Designing a minibinder against the RsmD methyltransferase

A phenylalanine sits on a loop of the bacterial 16S rRNA methyltransferase RsmD, just after two prolines, a tyrosine and an arginine. That loop and the helices near it form the site for a 63-residue, three-helix minibinder. All structures here are computed, and every gain or loss in binding is a prediction, not a measurement.

Target sequence: MRITGGQLCGRRVEVPDGVIRPAMDRMRESVFAILGDLTGKSFLDIFSGSGIIALEAASRGANPVDAVEMDPLKRKTLIKNVSISPVKINCHFMSAELFVKRAKKPFDYIFCDPPFPYRFKQQLAASISQSKLVIDGSVVLLHRPREDQFPTTLEQLHLIDRREYGRSIVDFYRFEQ

Starting binder: DPKKEFLEYLAKNHKEKHKEKIEILKKPPTSKEGYKKFMDAMFDVEEELEKEGKSHLLKHLLY

Modelled complex:
Amino acid sequence: MRITGGQLCGRRVEVPDGVIRPAMDRMRESVFAILGDLTGKSFLDIFSGSGIIALEAASRGANPVDAVEMDPLKRKTLIKNVSISPVKINCHFMSAELFVKRAKKPFDYIFCDPPFPYRFKQQLAASISQSKLVIDGSVVLLHRPREDQFPTTLEQLHLIDRREYGRSIVDFYRFEQ
Amino acid sequence: DPKKEFLEYLAKNHKEKHKEKIEILKKPPTSKEGYKKFMDAMFDVEEELEKEGKSHLLKHLLY
Repeated sequence: MRITGGQLCGRRVEVPDGVIRPAMDRMRESVFAILGDLTGKSFLDIFSGSGIIALEAASRGANPVDAVEMDPLKRKTLIKNVSISPVKINCHFMSAELFVKRAKKPFDYIFCDPPFPYRFKQQLAASISQSKLVIDGSVVLLHRPREDQFPTTLEQLHLIDRREYGRSIVDFYRFEQ
Repeated sequence: DPKKEFLEYLAKNHKEKHKEKIEILKKPPTSKEGYKKFMDAMFDVEEELEKEGKSHLLKHLLY
């Protein structure tokens, strides 16, 4: 995988088991082109995995940038990858659900990239909407298979954009108090 | 069945601390209140598993 824009454009990051996924590069490039310049914006990467989403945000000026990953087997790779960031990426090693429960401060952008078999996508989004992670105008992005059905309104999250990338959907929800 | 094996691991190694929580975790929630109870039980187990470096086993409840 490679960073698709910003200060780190073209830098390669380690992938689990070495699998190359060019279609995911195009999806990330498209999503971050929609978000634009992230200077002065806070960014949260939930289900961070390799840290590539957190790096895309930092590369485009986001600060602070936080990453959440539960799996200790991904910890070393995540830490190594994010070390190339121009700003410190704060890593949190716990479940997404626990991080949302413990949240103390909001983010301008929250990206959720759960593994496709993850069964609580809507419940997690609802929990984010009820948490301290959001303030008026926060945008929650959810990457999901198109087979998952998601509403145009979920609690105080209101769909403002929906992009399709083959089998993948990225929903953009704006939090409105 | 990895979920069954995980729940058996909890019962064998953490039963005294988490007996009621293991029962809650056996069944996927079907309501908003059930989800809250399920996640509260999972959080207590997660804190214990983190001390052992085994929090990744929670994926068997979440996937």

Mutations are always in the binder. Each design is made from, and compared with, the incumbent, meaning the best design so far. The starting binder is the first incumbent.

1. What happens with Y to F at position 35, E to D at position 50 and L to I at position 62? Y35 rests on the target's F120 and Q123, E50 forms a salt bridge with its R75, and L62 lies against its M70, Y118 and F120 while hydrogen bonding to R119, backbone to backbone. The design underperforms badly in silico, and no reliable complex emerges. Each mutation is chemically modest, but losing a hydroxyl, shortening an acid and moving a branch point may together spoil the fit.

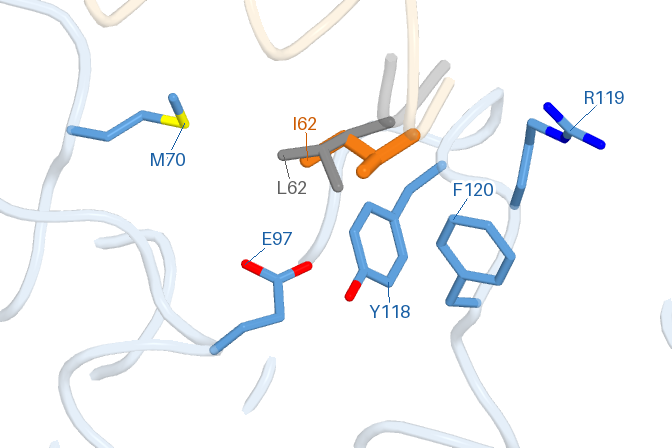
L to I at position 62 near the target's M70, Y118 and F120, with the old side chain gray, the new one orange and target residues blue. Throughout, dashed lines are the polar contacts of just the one model drawn; a bond that most other predictions lack is treated as absent in the text.

2. How does Y to F at position 63 fare alone? Y63, the binder's C-terminal residue, lies against the target's P115, P117 and Y118. The mutation is predicted to be strongly deleterious. F63 keeps P115 and Y118 but loses P117, while the binder's L62 picks up the target's E97. The ring may sit differently without its hydroxyl, though so small a change in contacts hardly explains so large a loss.

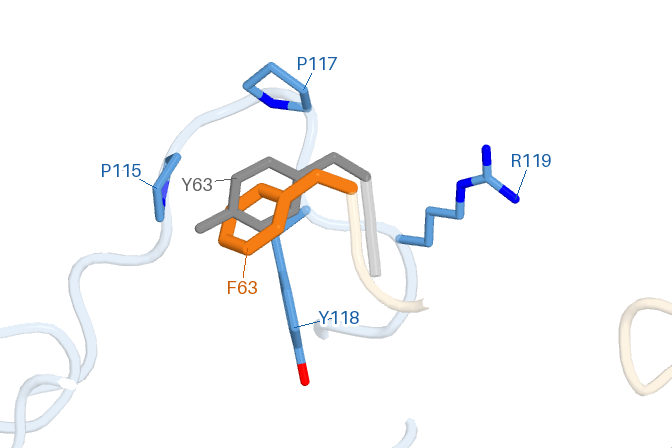
Y to F at position 63, with the target's P115, P117, Y118 and R119.

3. What follows from P to D at position 28, Y to G at position 35 and H to M at position 56? P28 grazes the target's R119, Y35 covers its F120 and Q123, and H56 leans on its P72. This design falls far short of the incumbent in silico and has no dependable binding mode. Glycine is a plausible culprit, since it removes a ring from the interface and tends to destabilize helices, but its effect is not isolated.

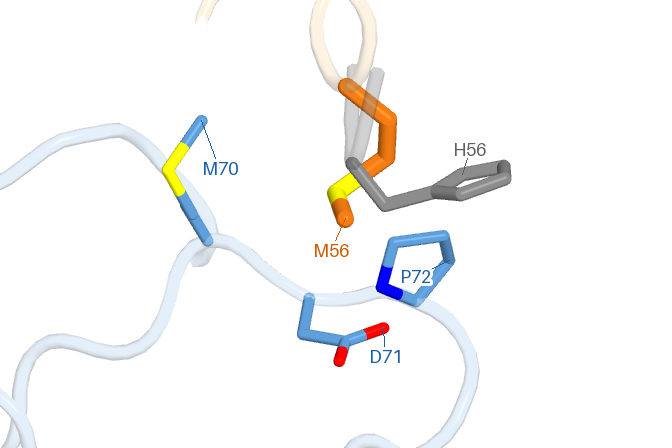
H to M at position 56, with the target's M70, D71 and P72.

4. What about M to F at position 39, D to L at position 40, E to Q at position 46 and L to I at position 62? M39 touches the target's E97 and F120, and D40 only brushes its K101. E46 hydrogen bonds to the target's S95, including its backbone, and rests on L98, while L62 meets its M70 and the Y118 to F120 stretch. The set is predicted to be highly deleterious, and the model cannot place the binder with confidence. Removing the charge at position 46 could weaken the bonds to S95, and the stiffer side chains at 39 and 62 could fit poorly.

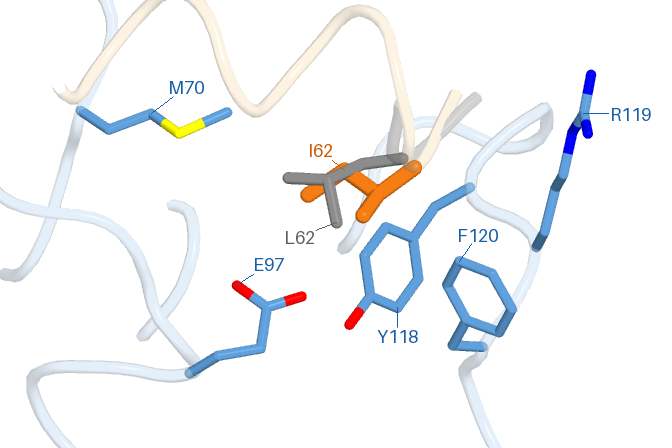
L to I at position 62, with the target's M70, E97, Y118, R119 and F120.

5. How does the binder respond to M to Q at position 39, E to D at position 50 and K to L at position 59? M39 sits against the target's E97 and F120, E50 pairs with its R75, and K59 just reaches its M70. The design underperforms by a wide margin in silico, leaving no trustworthy structure of the complex. A polar amide may be a poor neighbor for F120, and aspartate may be too short for the salt bridge, but the causes cannot be separated.

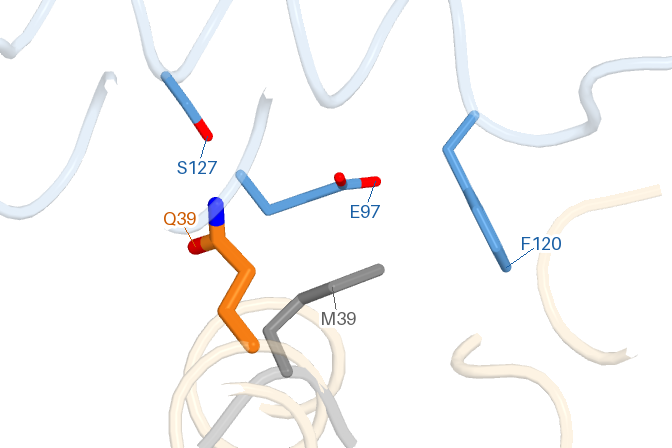
M to Q at position 39, with the target's E97, F120 and S127.

6. What does L to V at position 58 do? L58, in the third helix, rests on the target's M70. The mutation is predicted to be beneficial, and this design becomes the incumbent. V58 hardly reaches M70, which the binder's K59 now contacts and its L62 leaves. The binder's E50 gains a salt bridge with the target's R102, and E46 loses its packing on the target's S95. The smaller side chain may let the helices settle differently, since the gain does not seem to come from valine's own contacts.

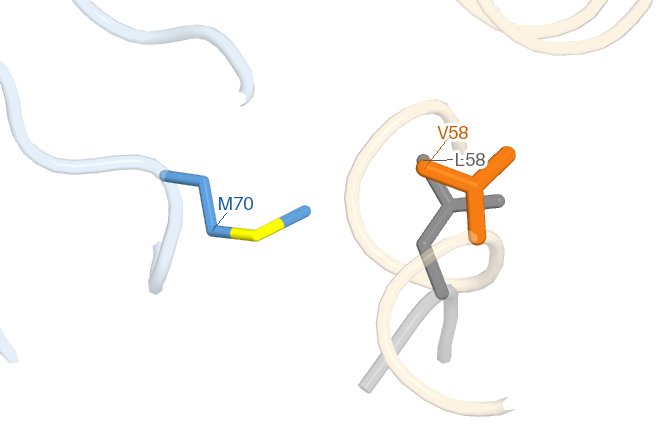
L to V at position 58, with the target's M70.

7. What comes of K to S at position 27, H to Y at position 56, L to F at position 62 and Y to I at position 63? K27 has no stable partner and H56 touches the target's P72. L62 meets the target's E97, Y118 and F120 and bonds to the R119 backbone, and Y63 spans its P115, P117 and Y118. The design underperforms in silico. S27 stays free, Y56 and F62 keep the old contacts, and I63 retains only P117. The binder's K59 gains a salt bridge with the target's D71, but K32 loses one with the target's E155 and M39 leaves F120. These scattered losses may outweigh the gain.

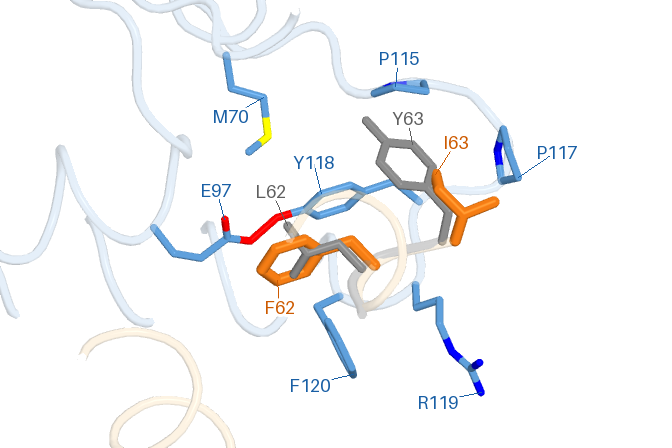
L to F at position 62 and Y to I at position 63, with the target's P115, P117, Y118 and F120.

8. What is the effect of F to D at position 43, K to W at position 59, L to Y at position 61 and L to F at position 62? F43 lies across the target's E97, L98 and K101, K59 touches its M70, L61 skims its F120, and L62 sits among its E97, Y118 and F120. The combination is predicted to be severely deleterious, with no credible docked arrangement. The new rings may crowd the third helix, and aspartate at position 43 would bring a negative charge close to E97.

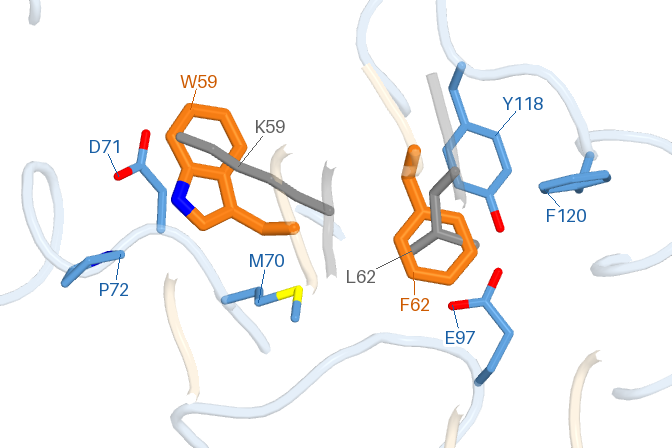
L to F at position 62 and K to W at position 59, with the target's M70, P72, Y118 and F120.

9. How do E to D at position 50, L to F at position 62 and Y to F at position 63 fare together? E50 pairs with the target's R102, L62 contacts its E97 and Y118 to F120, and Y63 rests on its P115, P117 and Y118. In silico, the design greatly underperforms the incumbent. Both phenylalanines preserve the earlier contacts and the binder's K59 gains the target's D71, but D50 has no lasting partner. Aspartate's shorter reach may contribute, though the lost salt bridge need not account for the whole drop.

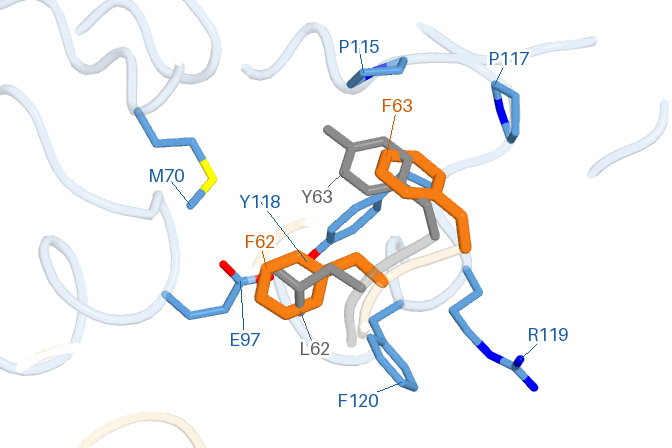
L to F at position 62 and Y to F at position 63, with the target's P115, P117, Y118 and F120.

10. What results from F to N at position 43, H to Y at position 56 and Y to F at position 63? F43 covers the target's E97, L98 and K101, H56 meets its P72, and Y63 lies on its P115, P117 and Y118. The design outperforms the incumbent in silico and replaces it. N43 keeps L98 and K101, and Y56 and F63 keep their predecessors' contacts. The binder's M42 now reaches the target's E97, D44 forms a salt bridge with its K101, and E46 again packs against its S95. A smaller residue at position 43 may let the second helix draw closer, although no single mutation can take the credit. F63 was costly in design 2, so its effect may depend on its surroundings.

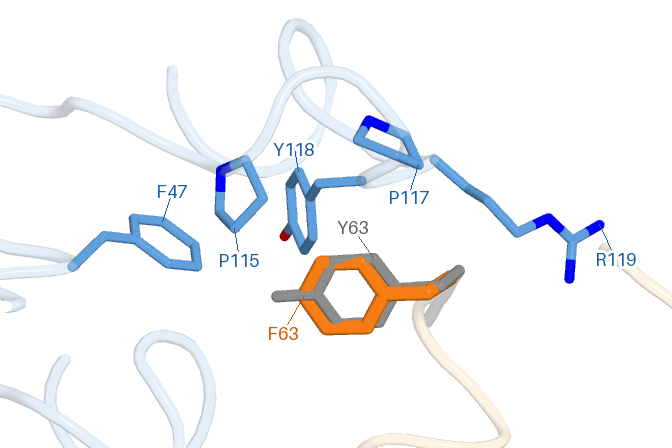
Y to F at position 63, with the target's P115, P117, Y118 and R119.

11. What happens with Y to E at position 56? Y56 rests on the target's P72. The mutation is predicted to be sharply deleterious, and the binder's placement becomes uncertain. Histidine and tyrosine both offer proline a flat ring, whereas glutamate offers none and puts a negative charge near the target's D71. Either difference could explain the loss.

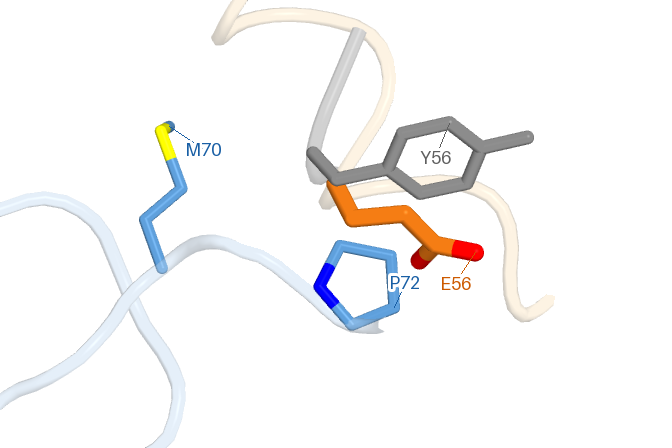
Y to E at position 56, with the target's M70 and P72.

12. Does D to S at position 1 matter? D1, at the binder's N terminus, has no steady contact with the target. The mutation is predicted to be neutral, so the incumbent stays. S1 finds no partner either, as one might expect of a chain end away from the interface.

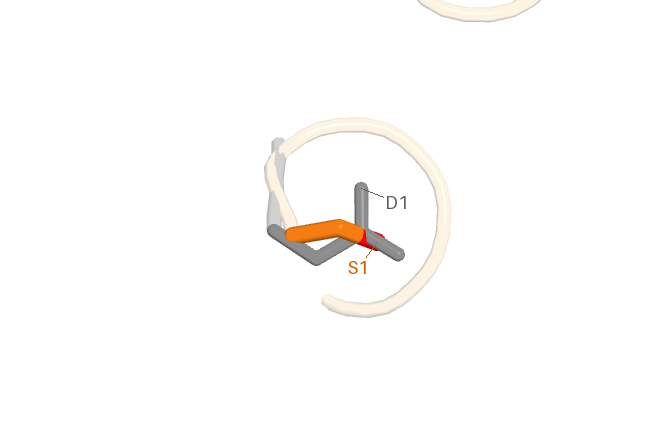
D to S at position 1, with no target residue near enough to be drawn.

13. What about D to S at position 1 together with P to L at position 28, E to D at position 48 and S to G at position 55? P28 lightly touches the target's R119, and the other residues have no consistent contacts. The set is predicted to be beneficial and is carried forward in a new incumbent. L28 lies against R119, the other new residues remain free, and the binder's K3 no longer sits near that arginine's like charge. Leucine against the aliphatic stem of arginine, along with less repulsion, is a reasonable explanation. S1 was neutral alone, but the remaining mutations are not separated.

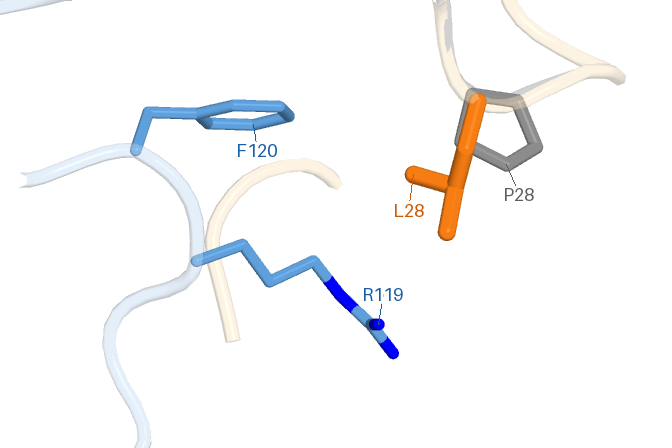
P to L at position 28, with the target's R119 and F120.

14. How does L to R at position 61 fare? L61 makes only glancing contact with the target's R119 and F120. The design underperforms heavily in silico and yields no convincing complex. The new positive charge may repel R119, or leucine may be needed to hold the binder's own helices together.

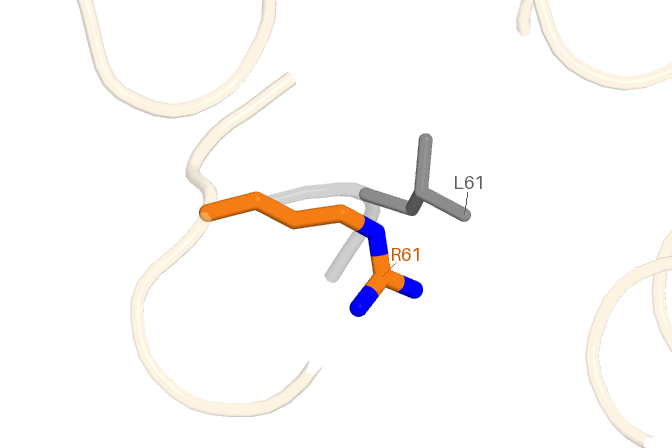
L to R at position 61, with the variant laid onto the earlier design's pose and no target residue near enough to be drawn.

15. What follows from K to R at position 32, E to W at position 46 and F to L at position 63? K32 pairs with the target's E155, and E46 hydrogen bonds to its S95 and touches L98. F63 lies on the target's P115, P117 and Y118, with a backbone bond to R119. The prediction is strongly deleterious. R32 keeps its salt bridge, L63 loses P117, and W46 trades the S95 bonds for packing on the target's M70, M94 and L98. The binder's N43 and D44 let go of K101 and its E47 leaves L98, while its L28, D40 and E50 gain the target's F120, K101 and R75 respectively. Tryptophan's bulk may displace the second helix, with the new contacts failing to repay the lost hydrogen bonds.

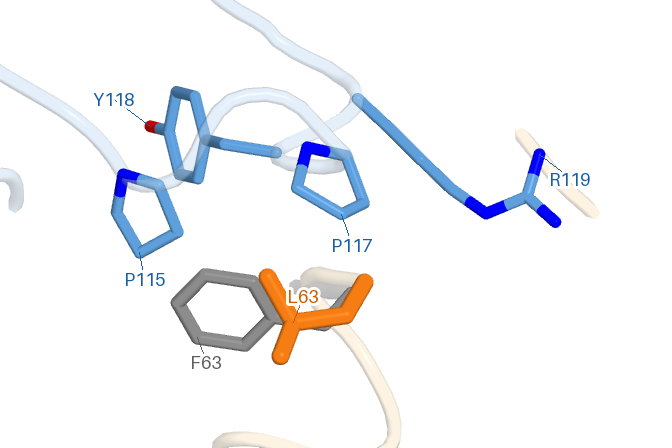
F to L at position 63, with the target's P115, P117, Y118 and R119.

16. What comes of E to Q at position 5, M to F at position 42, N to F at position 43 and F to I at position 63? E5 has no regular partner, M42 touches the target's E97, N43 its L98 and K101, and F63 its loop from P115 to R119. The design underperforms drastically in silico. The binder shifts on the target, and none of the new residues holds a stable contact. Its K32, M39 and D44 also lose the target's E155, F120 and K101 respectively. Earlier incumbents accommodated F43, so the trouble may lie in pairing it with F42, or in I63.

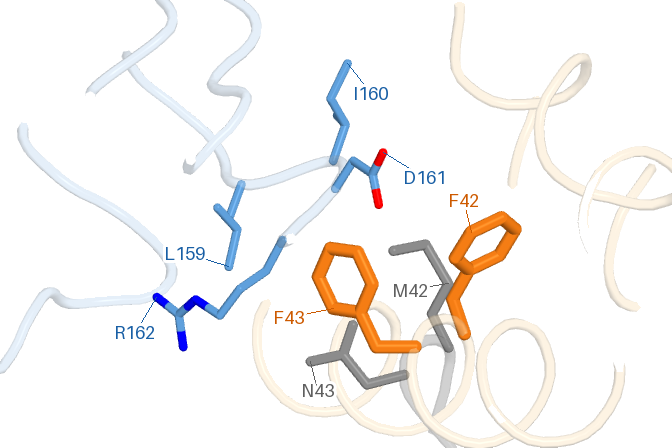
N to F at position 43 and M to F at position 42, with the old binder laid onto the new pose near the target's L159, I160, D161 and R162.

17. What is the effect of N to V at position 43, E to M at position 50 and F to D at position 63? N43 meets the target's L98 and K101, E50 pairs with its R102, and F63 rests on its P115, P117 and Y118 while bonding to R119 through the backbone. Together the mutations are predicted to be neutral, and the incumbent is retained. V43 adds the target's E97, M50 swaps the salt bridge for packing on L98, and D63 keeps only the backbone bond. The binder's E47 loses its salt bridge to K101 and its packing on R102, and L62 loses M70. New hydrophobic contact may offset these losses, and neither the acid at 50 nor the ring at 63 appears indispensable.

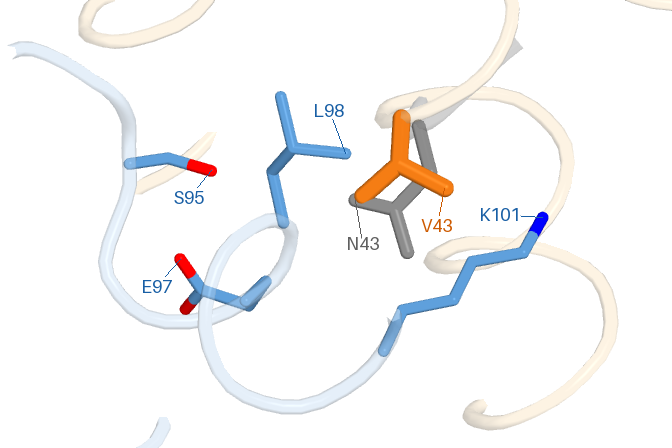
N to V at position 43, with the target's S95, E97, L98 and K101.

18. What does M to Y at position 39 do? M39 lies against the target's E97 and F120. The mutation is predicted to be deleterious. Y39 keeps both contacts and adds the target's Q123, and the binder's L28 gains F120, so the contacts alone do not explain the loss. Flexible, nonpolar methionine may simply fit this space better than a rigid ring.

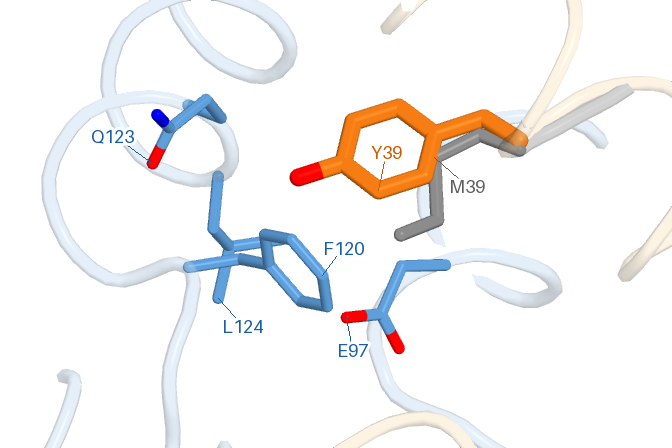
M to Y at position 39, with the target's E97, F120, Q123 and L124.

The best design overall is design 13, which builds on designs 6 and 10. It far outperforms the starting binder in silico, and its interface is predicted with confidence.

Final binder: SPKKEFLEYLAKNHKEKHKEKIEILKKLPTSKEGYKKFMDAMNDVEEDLEKEGKGYLVKHLLF

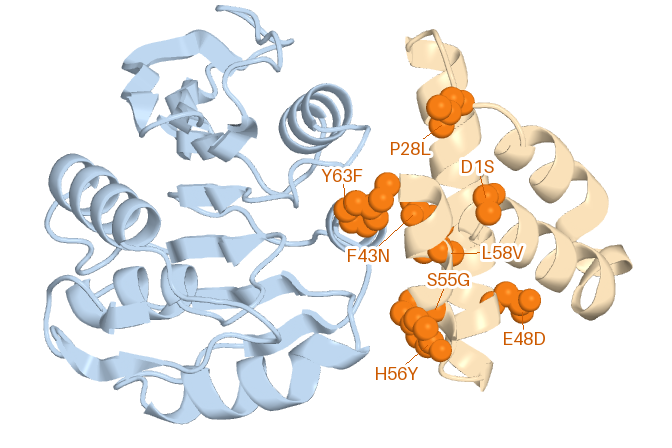
The whole final complex, with the target pale blue, the binder pale orange and side chains that differ from the start as orange spheres.

The predictions favor a binder that surrounds the target's F120 with nonpolar and aromatic side chains, here P29, Y35, F38, M39 and L62. Methionine is preferred to tyrosine at position 39. Every design that replaces L62 fares worse, though always alongside other mutations. The binder's positions 62 and 63 hydrogen bond to the target's R119 through the backbone, and L28 lies along that arginine. A ring at position 63 covers the target's P115, P117 and Y118, but its value depends on context.

Along the target's stretch from S95 to R102, the favored designs keep glutamate at position 46 for hydrogen bonds to S95 and have a compact, uncharged residue at position 43. Acids at positions 44, 47 and 50 meet the target's K101 and R102, and the binder's K32 pairs with the target's E155. Near the target's M70 and P72, the predictions favor valine over leucine at position 58 and a ring at position 56.

The clearest things to avoid, each predicted to be deleterious alone, are glutamate at position 56, arginine at position 61 and tyrosine at position 39, with phenylalanine at position 63 costly in the starting binder. Aspartate at position 50 and added bulk at positions 42, 46, 59 and 62 are also suspect, though that evidence comes only from combined mutations.